# Fitting a minibinder to a Lysobacter aldehyde-activating protein

How can a binder cover greasy side chains while accommodating the charges beside them? This site on the aldehyde-activating protein from Lysobacter poses that problem, mixing leucines and alanines with aspartates and arginines. All structures and binding effects here are inferred by computation, not measured.

Target sequence: MTALQHLGGCHCGALRWTFTSEHALDAFTPRACDCDFCTRHRAAWVSDARGALQLHGAGNARHYRQGSAQADFLFCAACGVLVAVTCQGLDGRLRSAINRNSFDQRHLLGAEAIASPQQLAADAKLARWSQLWTPTALG

Starting binder: NPEEEKATEETAEEVVQYFKSALEDFLKGESSAEEFRYAFRAAKKQYKKYKKNPKAREMFAKVLREYMEAAKKHGVDVGMTEEELEELLEAQ

Predicted structure:
């Protein structure tokens, strides 16, 4: 099938992304993490392990790590929008999940489902992220 | 304590399943030799972390041997020989 491109980023435009996937937006079920951090942001996460994410303006990101510190949350340093989360997967690749709120066409995404990854041990989370998250290039 | 040991075994099982899936991707031609080498090194690191738990040790040892067998069959250099791997797995 032909790959599709989905666009998004922060509010001011300083931190943006291009997400390549074979799936249309309505096929994604954003994973609404129920931990204290994610619920404060009303964040839900979208990824495609067979897709690709290209960040644009990655130098404009502010970084935040919490919990086991394996995940790196990216905010636009200028406007504060939480755009994505990254990790280094067990295959050595930078991988990410996108905050659904940063999709330009977020209204077309499928319904969210609650996820409770905070109940997993740190290594189990990393293994799961390595399997689920999107191969990612900084730019 | 027994609850911590069981939780450790359950975590190790989840991580080992990742490495088995990554091996399958390599065997299908869906990942590169470089990704395969990295996964092998990551699995060795995890083995060293979990080796004090007998069940976890056995699970990681088995997947590492599967990686070595695949490396030999496909001519991929993983930075150690099969004999060196067996010495590592016996060294405790």
């Amino acid at each position: 099938m032909t790959a599709l491109q989905h666009l998004g980023g922060c509010h001011c435009g300083a931190l943006r992304w291009t997400f390549t996937s074979e799936h249309a937006l309505d096929a994604f079920t954003p994973r609404a993490c129920d931990c204290d951090f994610c619920t404060r942001h009303r964040a839900a996460w979208v990824s495609d392990a067979r897709g690709a994410l290209q960040l644009h303006g990655a130098g404009n990101a502010r970084h935040y790590r919490q919990g086991s510190a394996q995940a790196d949350f990216l905010f636009c340093a200028a406007c504060g929008v939480l755009v994505a989360v990254t990790c280094q997967g067990l295959d050595g690749r930078l991988r990410s999940a996108i905050n659904r709120n940063s999709f330009d066409q977020r209204h077309l995404l499928g319904a969210e489902a609650i996820a409770s990854p905070q109940q997993l041990a740190a290594d189990a989370k990393l293994a799961r992220w390595s399997q689920l998250w999107t191969p990612t290039a900084l730019g | 304590n027994p609850e911590e040991e069981k939780a450790t075994e359950e975590t190790a099982e989840e991580v080992v399943q990742y490495f088995k899936s990554a091996l399958e991707d390599f065997l299908k031609g869906e990942s590169s030799a470089e990704e395969f080498r990295y996964a092998f090194r990551a699995a060795k690191k995890q083995y060293k972390k979990y080796k004090k738990n007998p069940k976890a040790r056995e699970m990681f040892a088995k997947v590492l041997r599967e990686y070595m067998e695949a490396a030999k069959k496909h001519g991929v250099d993983v930075g150690m020989t099969e004999e060196e791997l067996e010495e590592l797995l016996e060294a405790q």

Each candidate is made from the incumbent, the best design so far, and compared with it. Substitutions are always in the binder, and carry forward only when a candidate becomes the incumbent.

## 1. What does T11R do in the first helix?

T11R sharply reduces predicted binding. Binder T11 rests against target A121, whereas the candidate cannot be placed reliably. A long, charged arginine may not fit here.

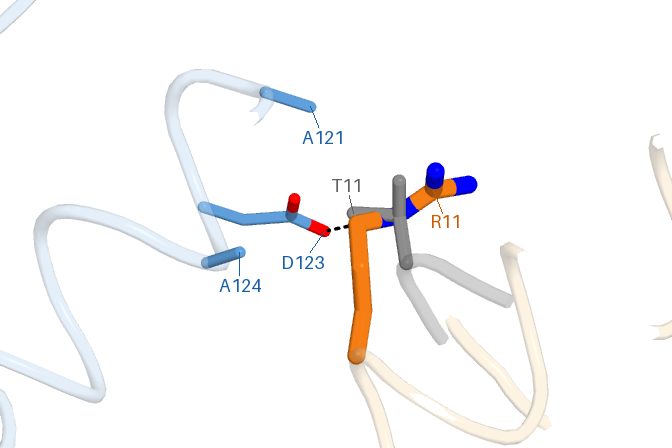
T11R near target A121, D123 and A124, with the old side chain gray, the new one orange and target residues blue. Dashes in these pictures mark polar contacts in a single prediction; the description keeps to bonds found in a majority of the models.

## 2. How does Y18N fare?

Y18N comes out far behind in the prediction. The first-helix tyrosine lies against target L90 and S130 and hydrogen-bonds to the target's D91 backbone. Asparagine yields no dependable complex, perhaps because it lacks the ring's broad surface.

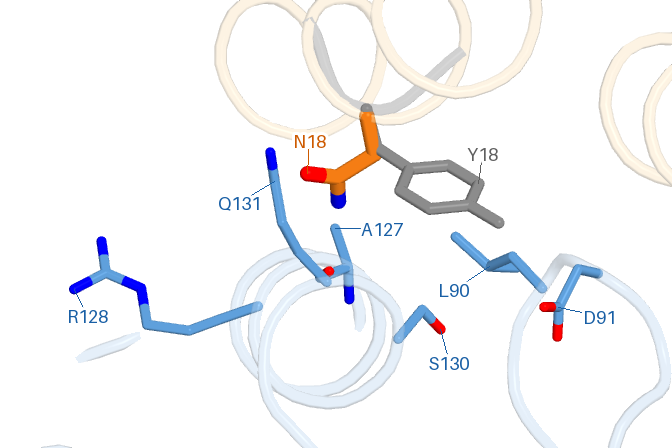
Y18N, overlaid on the earlier pose, near target L90, D91 and S130.

## 3. What follows from F19M?

Computed binding drops steeply with F19M. Binder F19 also touches target L90, and the candidate's position is uncertain. Methionine is hydrophobic too, so the ring's shape or rigidity may matter.

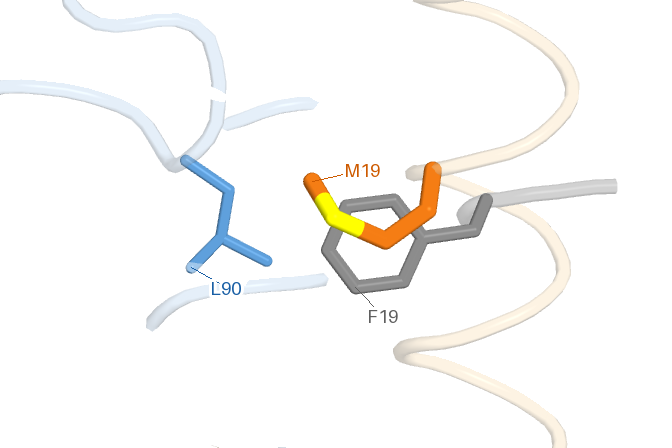
F19M beside target L90.

## 4. What do E35Q, Y38N and K49N do together?

E35Q, Y38N and K49N bring a large predicted loss. On the binder's second helix, E35 and K49 form salt bridges with target R93 and D123, respectively. Binder Y38 hydrogen-bonds to target Q88 and covers the target loop from L90 to G92. The candidate has no convincing placement, and no single substitution can be blamed.

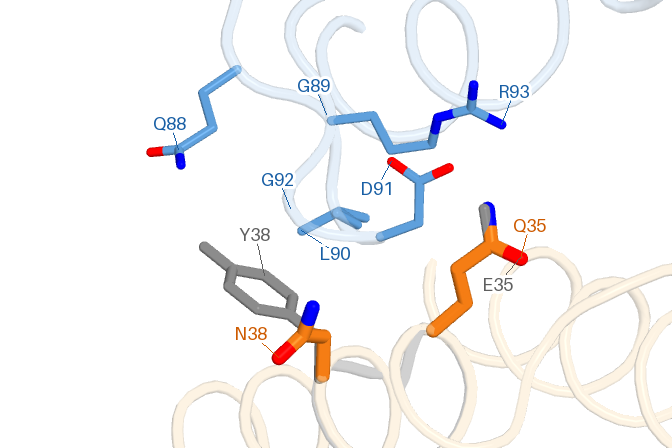
Y38N and E35Q, overlaid on the earlier pose, beside target Q88 through R93.

## 5. What happens with E14Y?

E14Y improves predicted binding. The first-helix glutamate's salt bridge to target R128 gives way to tyrosine packing against target A124, A127 and R128. Covering this helix with a ring may be worth more than an exposed charge pair. The candidate becomes the incumbent.

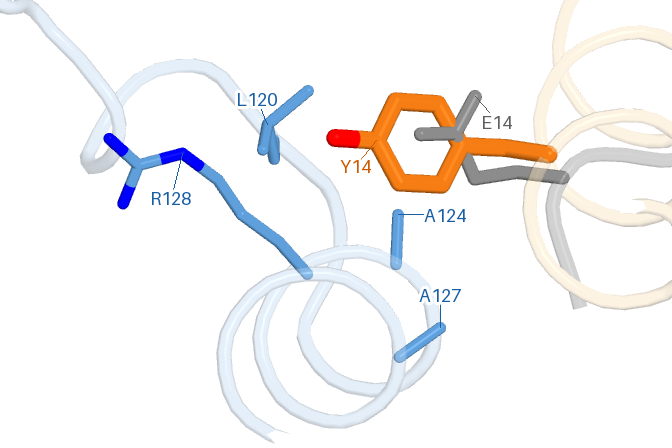
E14Y among target L120, A124, A127 and R128.

## 6. How does Y18F compare?

Y18F is predicted to be harmful. Phenylalanine still meets target L90, S130 and Q131, but lacks tyrosine's hydrogen bond to the target's D91 backbone. Binder Y14 also loses its packing against target A127 and R128. Either change could contribute.

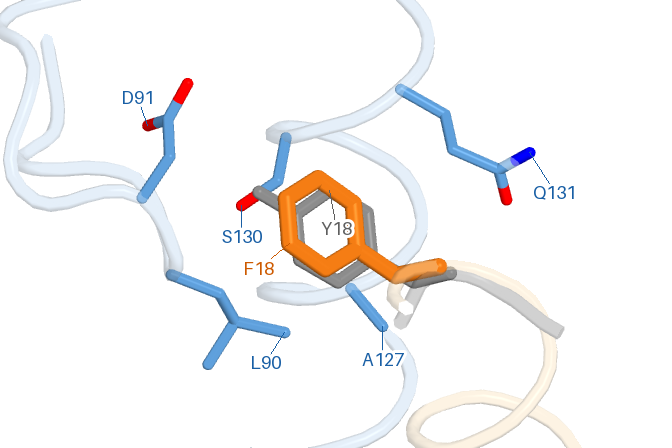
Y18F near target L90, D91, S130 and Q131.

## 7. What does Y38N do alone?

With Y38N, computed binding goes down. Tyrosine's hydrogen bond to target Q88 and its coverage of the adjoining loop shrink to a glancing contact with target D91. Asparagine is probably too short to span this surface.

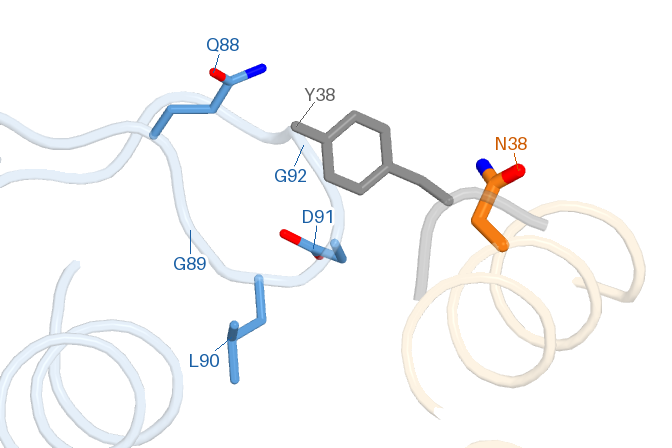
Y38N beside target Q88 through G92.

## 8. What comes of A42G in the second helix?

A42G comes out ahead in the prediction and is carried forward. Alanine only grazes target L90, and glycine grazes target L90 and D91. Elsewhere, binder T11, V15 and Y38 gain packing against target D123, L90 and R93, respectively. Binder Y14 loses packing against target A127 and R128, and binder Y18 loses its bond to the target backbone. Removing a methyl group may let the helices settle differently, though these mixed changes give no clear explanation.

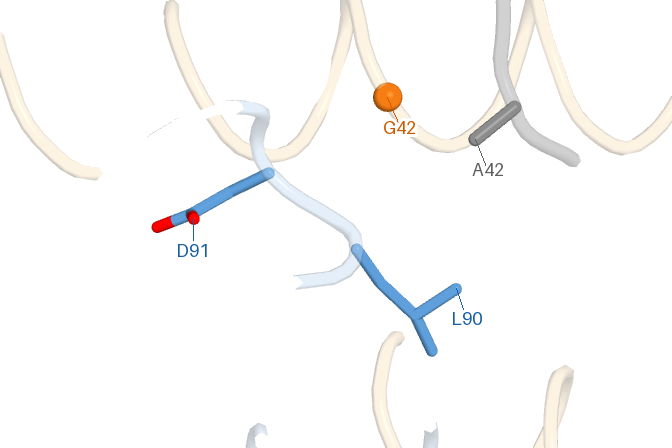
A42G next to target L90 and D91.

## 9. What is the effect of D25S?

D25S leaves predicted binding essentially unchanged, and the incumbent stays. The first-helix aspartate pairs with target R50, while serine finds no lasting partner. That salt bridge appears to add little.

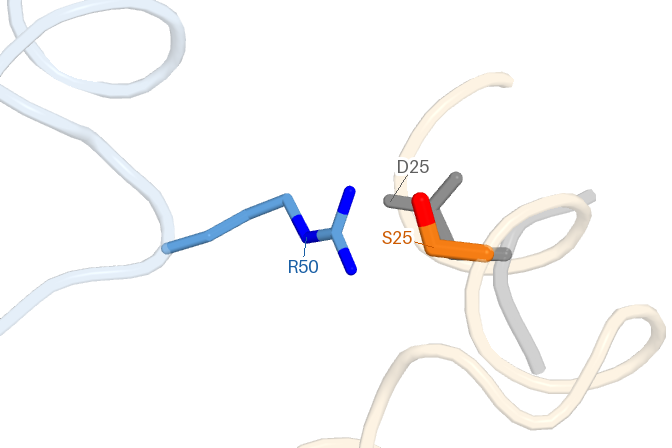
D25S near target R50.

## 10. How does Q46W fare?

Q46W brings a predicted gain and joins the incumbent. The second-helix glutamine touches target L90. Tryptophan keeps that contact, hydrogen-bonds to the same residue's backbone and reaches target D123 and L126. A broad ring bearing an NH donor seems well suited to bridging the target's loop and helix.

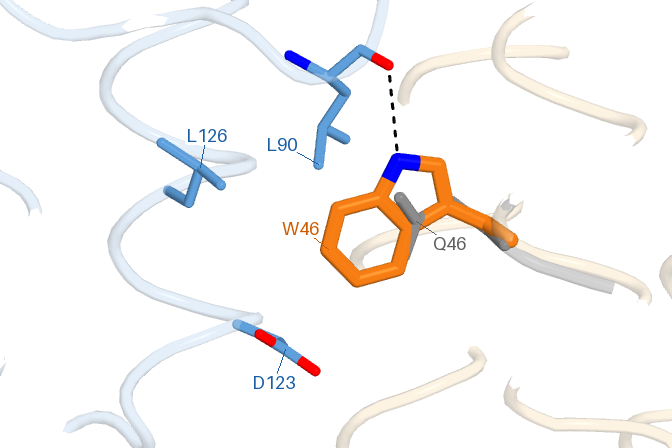
Q46W with target L90, D123 and L126.

## 11. What does Y50H change?

Y50H greatly reduces computed binding. Binder Y50, on the second helix, hydrogen-bonds to target D123, but histidine makes no persistent contact, possibly for lack of reach. Binder W46 also loses its packing against target D123, and binder E35 its salt bridge to target R93.

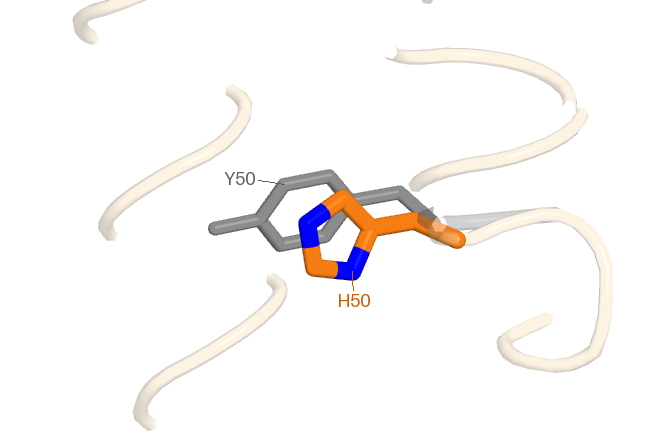
Y50H, with the old binder overlaid on the new pose and no target residue close enough to draw.

## 12. How do V15R, F19V and E30W combine?

Together, V15R, F19V and E30W are predicted to be very harmful. Binder V15 and F19 both touch target L90, and E30 in the binder's loop pairs with target R50. No trustworthy arrangement emerges for the candidate. Disturbed hydrophobic packing is a plausible cause, but the effects cannot be separated.

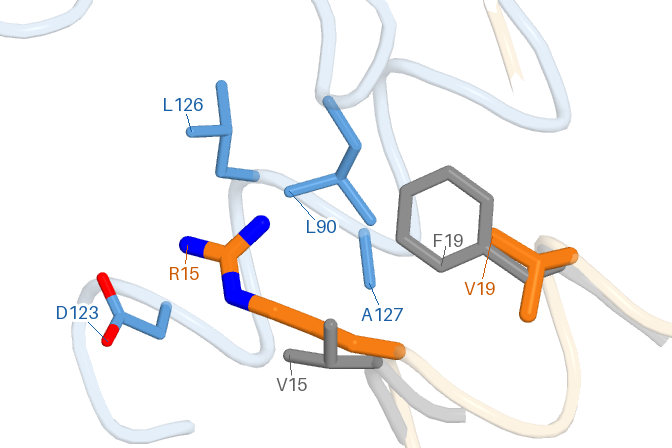
V15R and F19V, overlaid on the earlier pose, near target L90, D123, L126 and A127.

## 13. Where does W46L leave the design?

W46L puts it behind in the prediction. Leucine merely brushes target D123, giving up tryptophan's backbone hydrogen bond and packing against target L90 and L126. Hydrophobicity alone seems insufficient here.

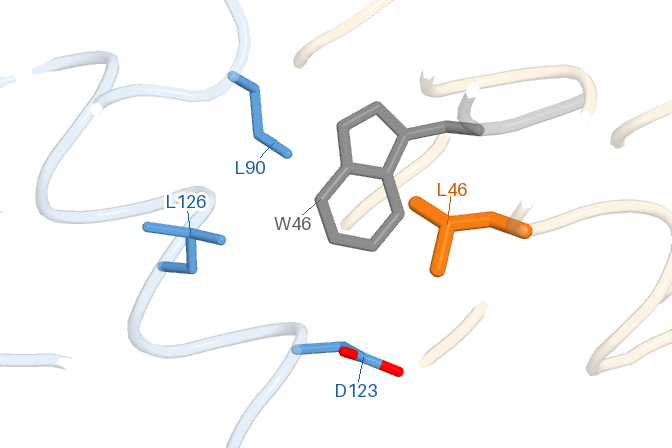
W46L with target L90, D123 and L126.

## 14. What results from S21N, E24R and E35D?

Computed binding goes up with S21N, E24R and E35D, and all three enter the incumbent. On the binder's first helix, S21 only skims target Q131, whereas N21 packs against it and forms a hydrogen bond. Binder D35 keeps the salt bridge to target R93 without glutamate's packing. Binder position 24 has no stable target contact before or after. The new hydrogen bond may help, but no substitution is tested alone.

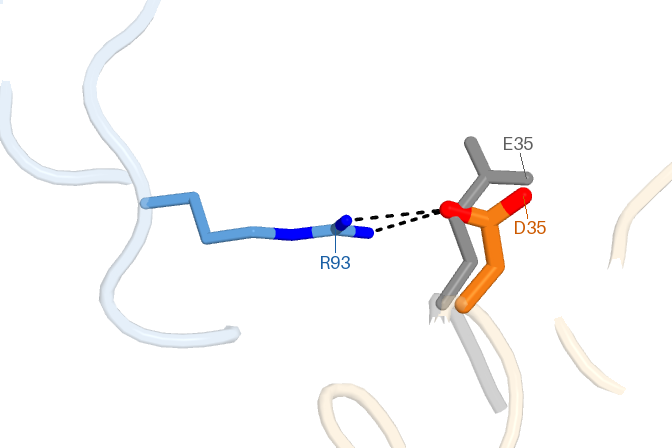
E35D beside target R93.

## 15. How does Y18N behave in this incumbent?

Y18N causes a large predicted loss. Tyrosine lies against target L90, S130 and Q131. Asparagine touches target L90 and A127 and hydrogen-bonds to the target backbone at A127 and Q131. Meanwhile, binder Y14 loses packing and binder N21 its hydrogen bond, suggesting that the ring helps position its neighbours.

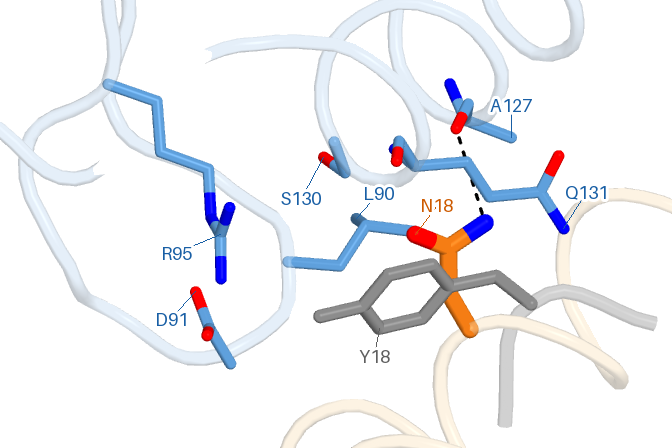
Y18N near target L90, A127, S130 and Q131.

## 16. What about Y18F in this setting?

Y18F is predicted to be harmless here, though it is not carried forward. Both rings contact target L90, S130 and Q131. Unlike in the comparison for candidate 6, the incumbent's tyrosine has no bond to target D91, which may explain why its hydroxyl is dispensable.

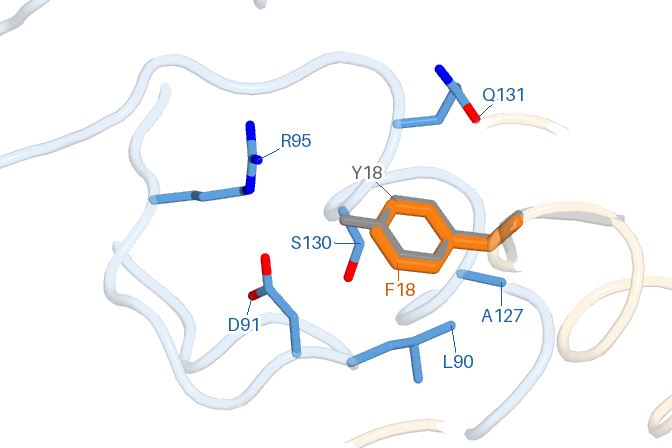
Y18F among target L90, D91, S130 and Q131.

## 17. What does Y50R do?

Predicted binding is reduced by Y50R. Arginine replaces tyrosine's hydrogen bond to target D123 with a salt bridge, but binder W46 loses its bond to the target backbone, and binder T11 and Y14 lose some packing. The charge pair apparently fails to offset these changes.

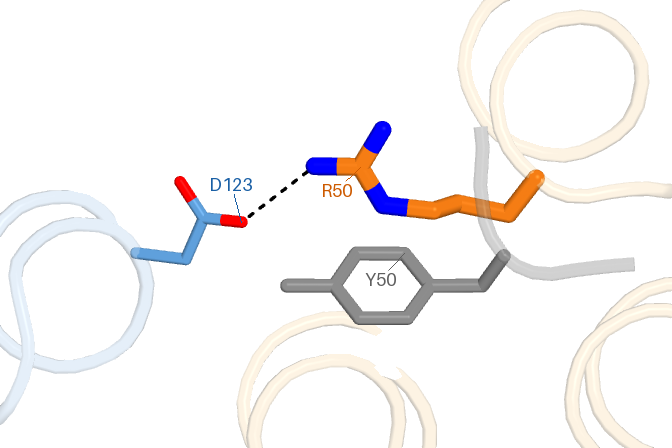
Y50R beside target D123.

## 18. What happens with F19I, D35W and W46M?

The candidate with F19I, D35W and W46M falls far behind in the prediction. It replaces two rings that touch target L90 and the acid that pairs with target R93. Its modelled placement is too uncertain to assign individual effects.

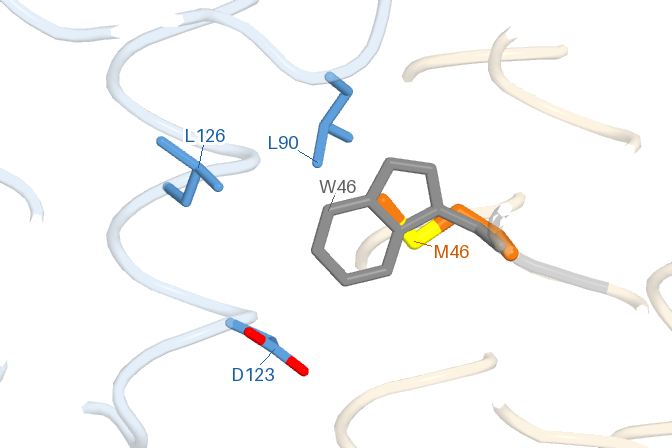
W46M, overlaid on the earlier pose, near target L90, D123 and L126.

## What this target wants from a binder

Candidate 14 is the overall best, with predicted binding far above the start and a confidently modelled interface. It carries E14Y, S21N, E24R, E35D, A42G and Q46W.

Final binder: NPEEEKATEETAEYVVQYFKNALRDFLKGESSAEDFRYAFRGAKKWYKKYKKNPKAREMFAKVLREYMEAAKKHGVDVGMTEEELEELLEAQ

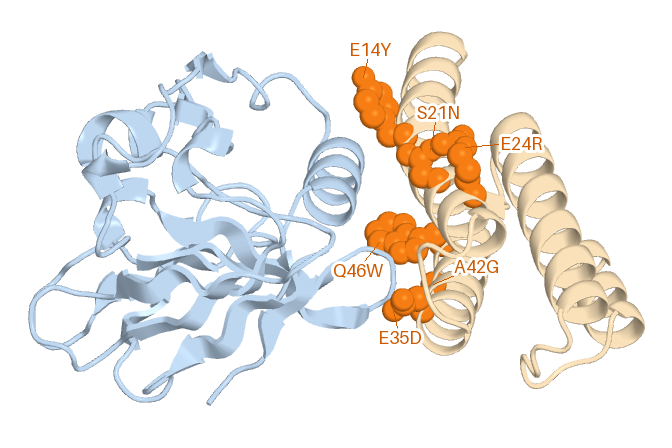
The final complex, with the target pale blue, the binder pale orange and side chains that differ from the start as orange spheres.

The predictions favor surrounding target L90 with aromatic binder residues: tyrosine or, depending on context, phenylalanine at 18, phenylalanine at 19 and tryptophan at 46. They also favor binder Y14 against the target helix, binder Y38 on the target loop and binder Y50 bonded to target D123. Small residues suit binder positions 11 (threonine) and 42 (glycine).

Binder V15, N21, D35 and K49 meet target L90, Q131, R93 and D123, respectively, but are tested only in combinations. The salt bridge from binder D25 appears optional.

On the binder, the predictions argue against arginine at 11, histidine or arginine at 50, and trading the rings at 18, 19, 38 or 46 for smaller or more flexible side chains.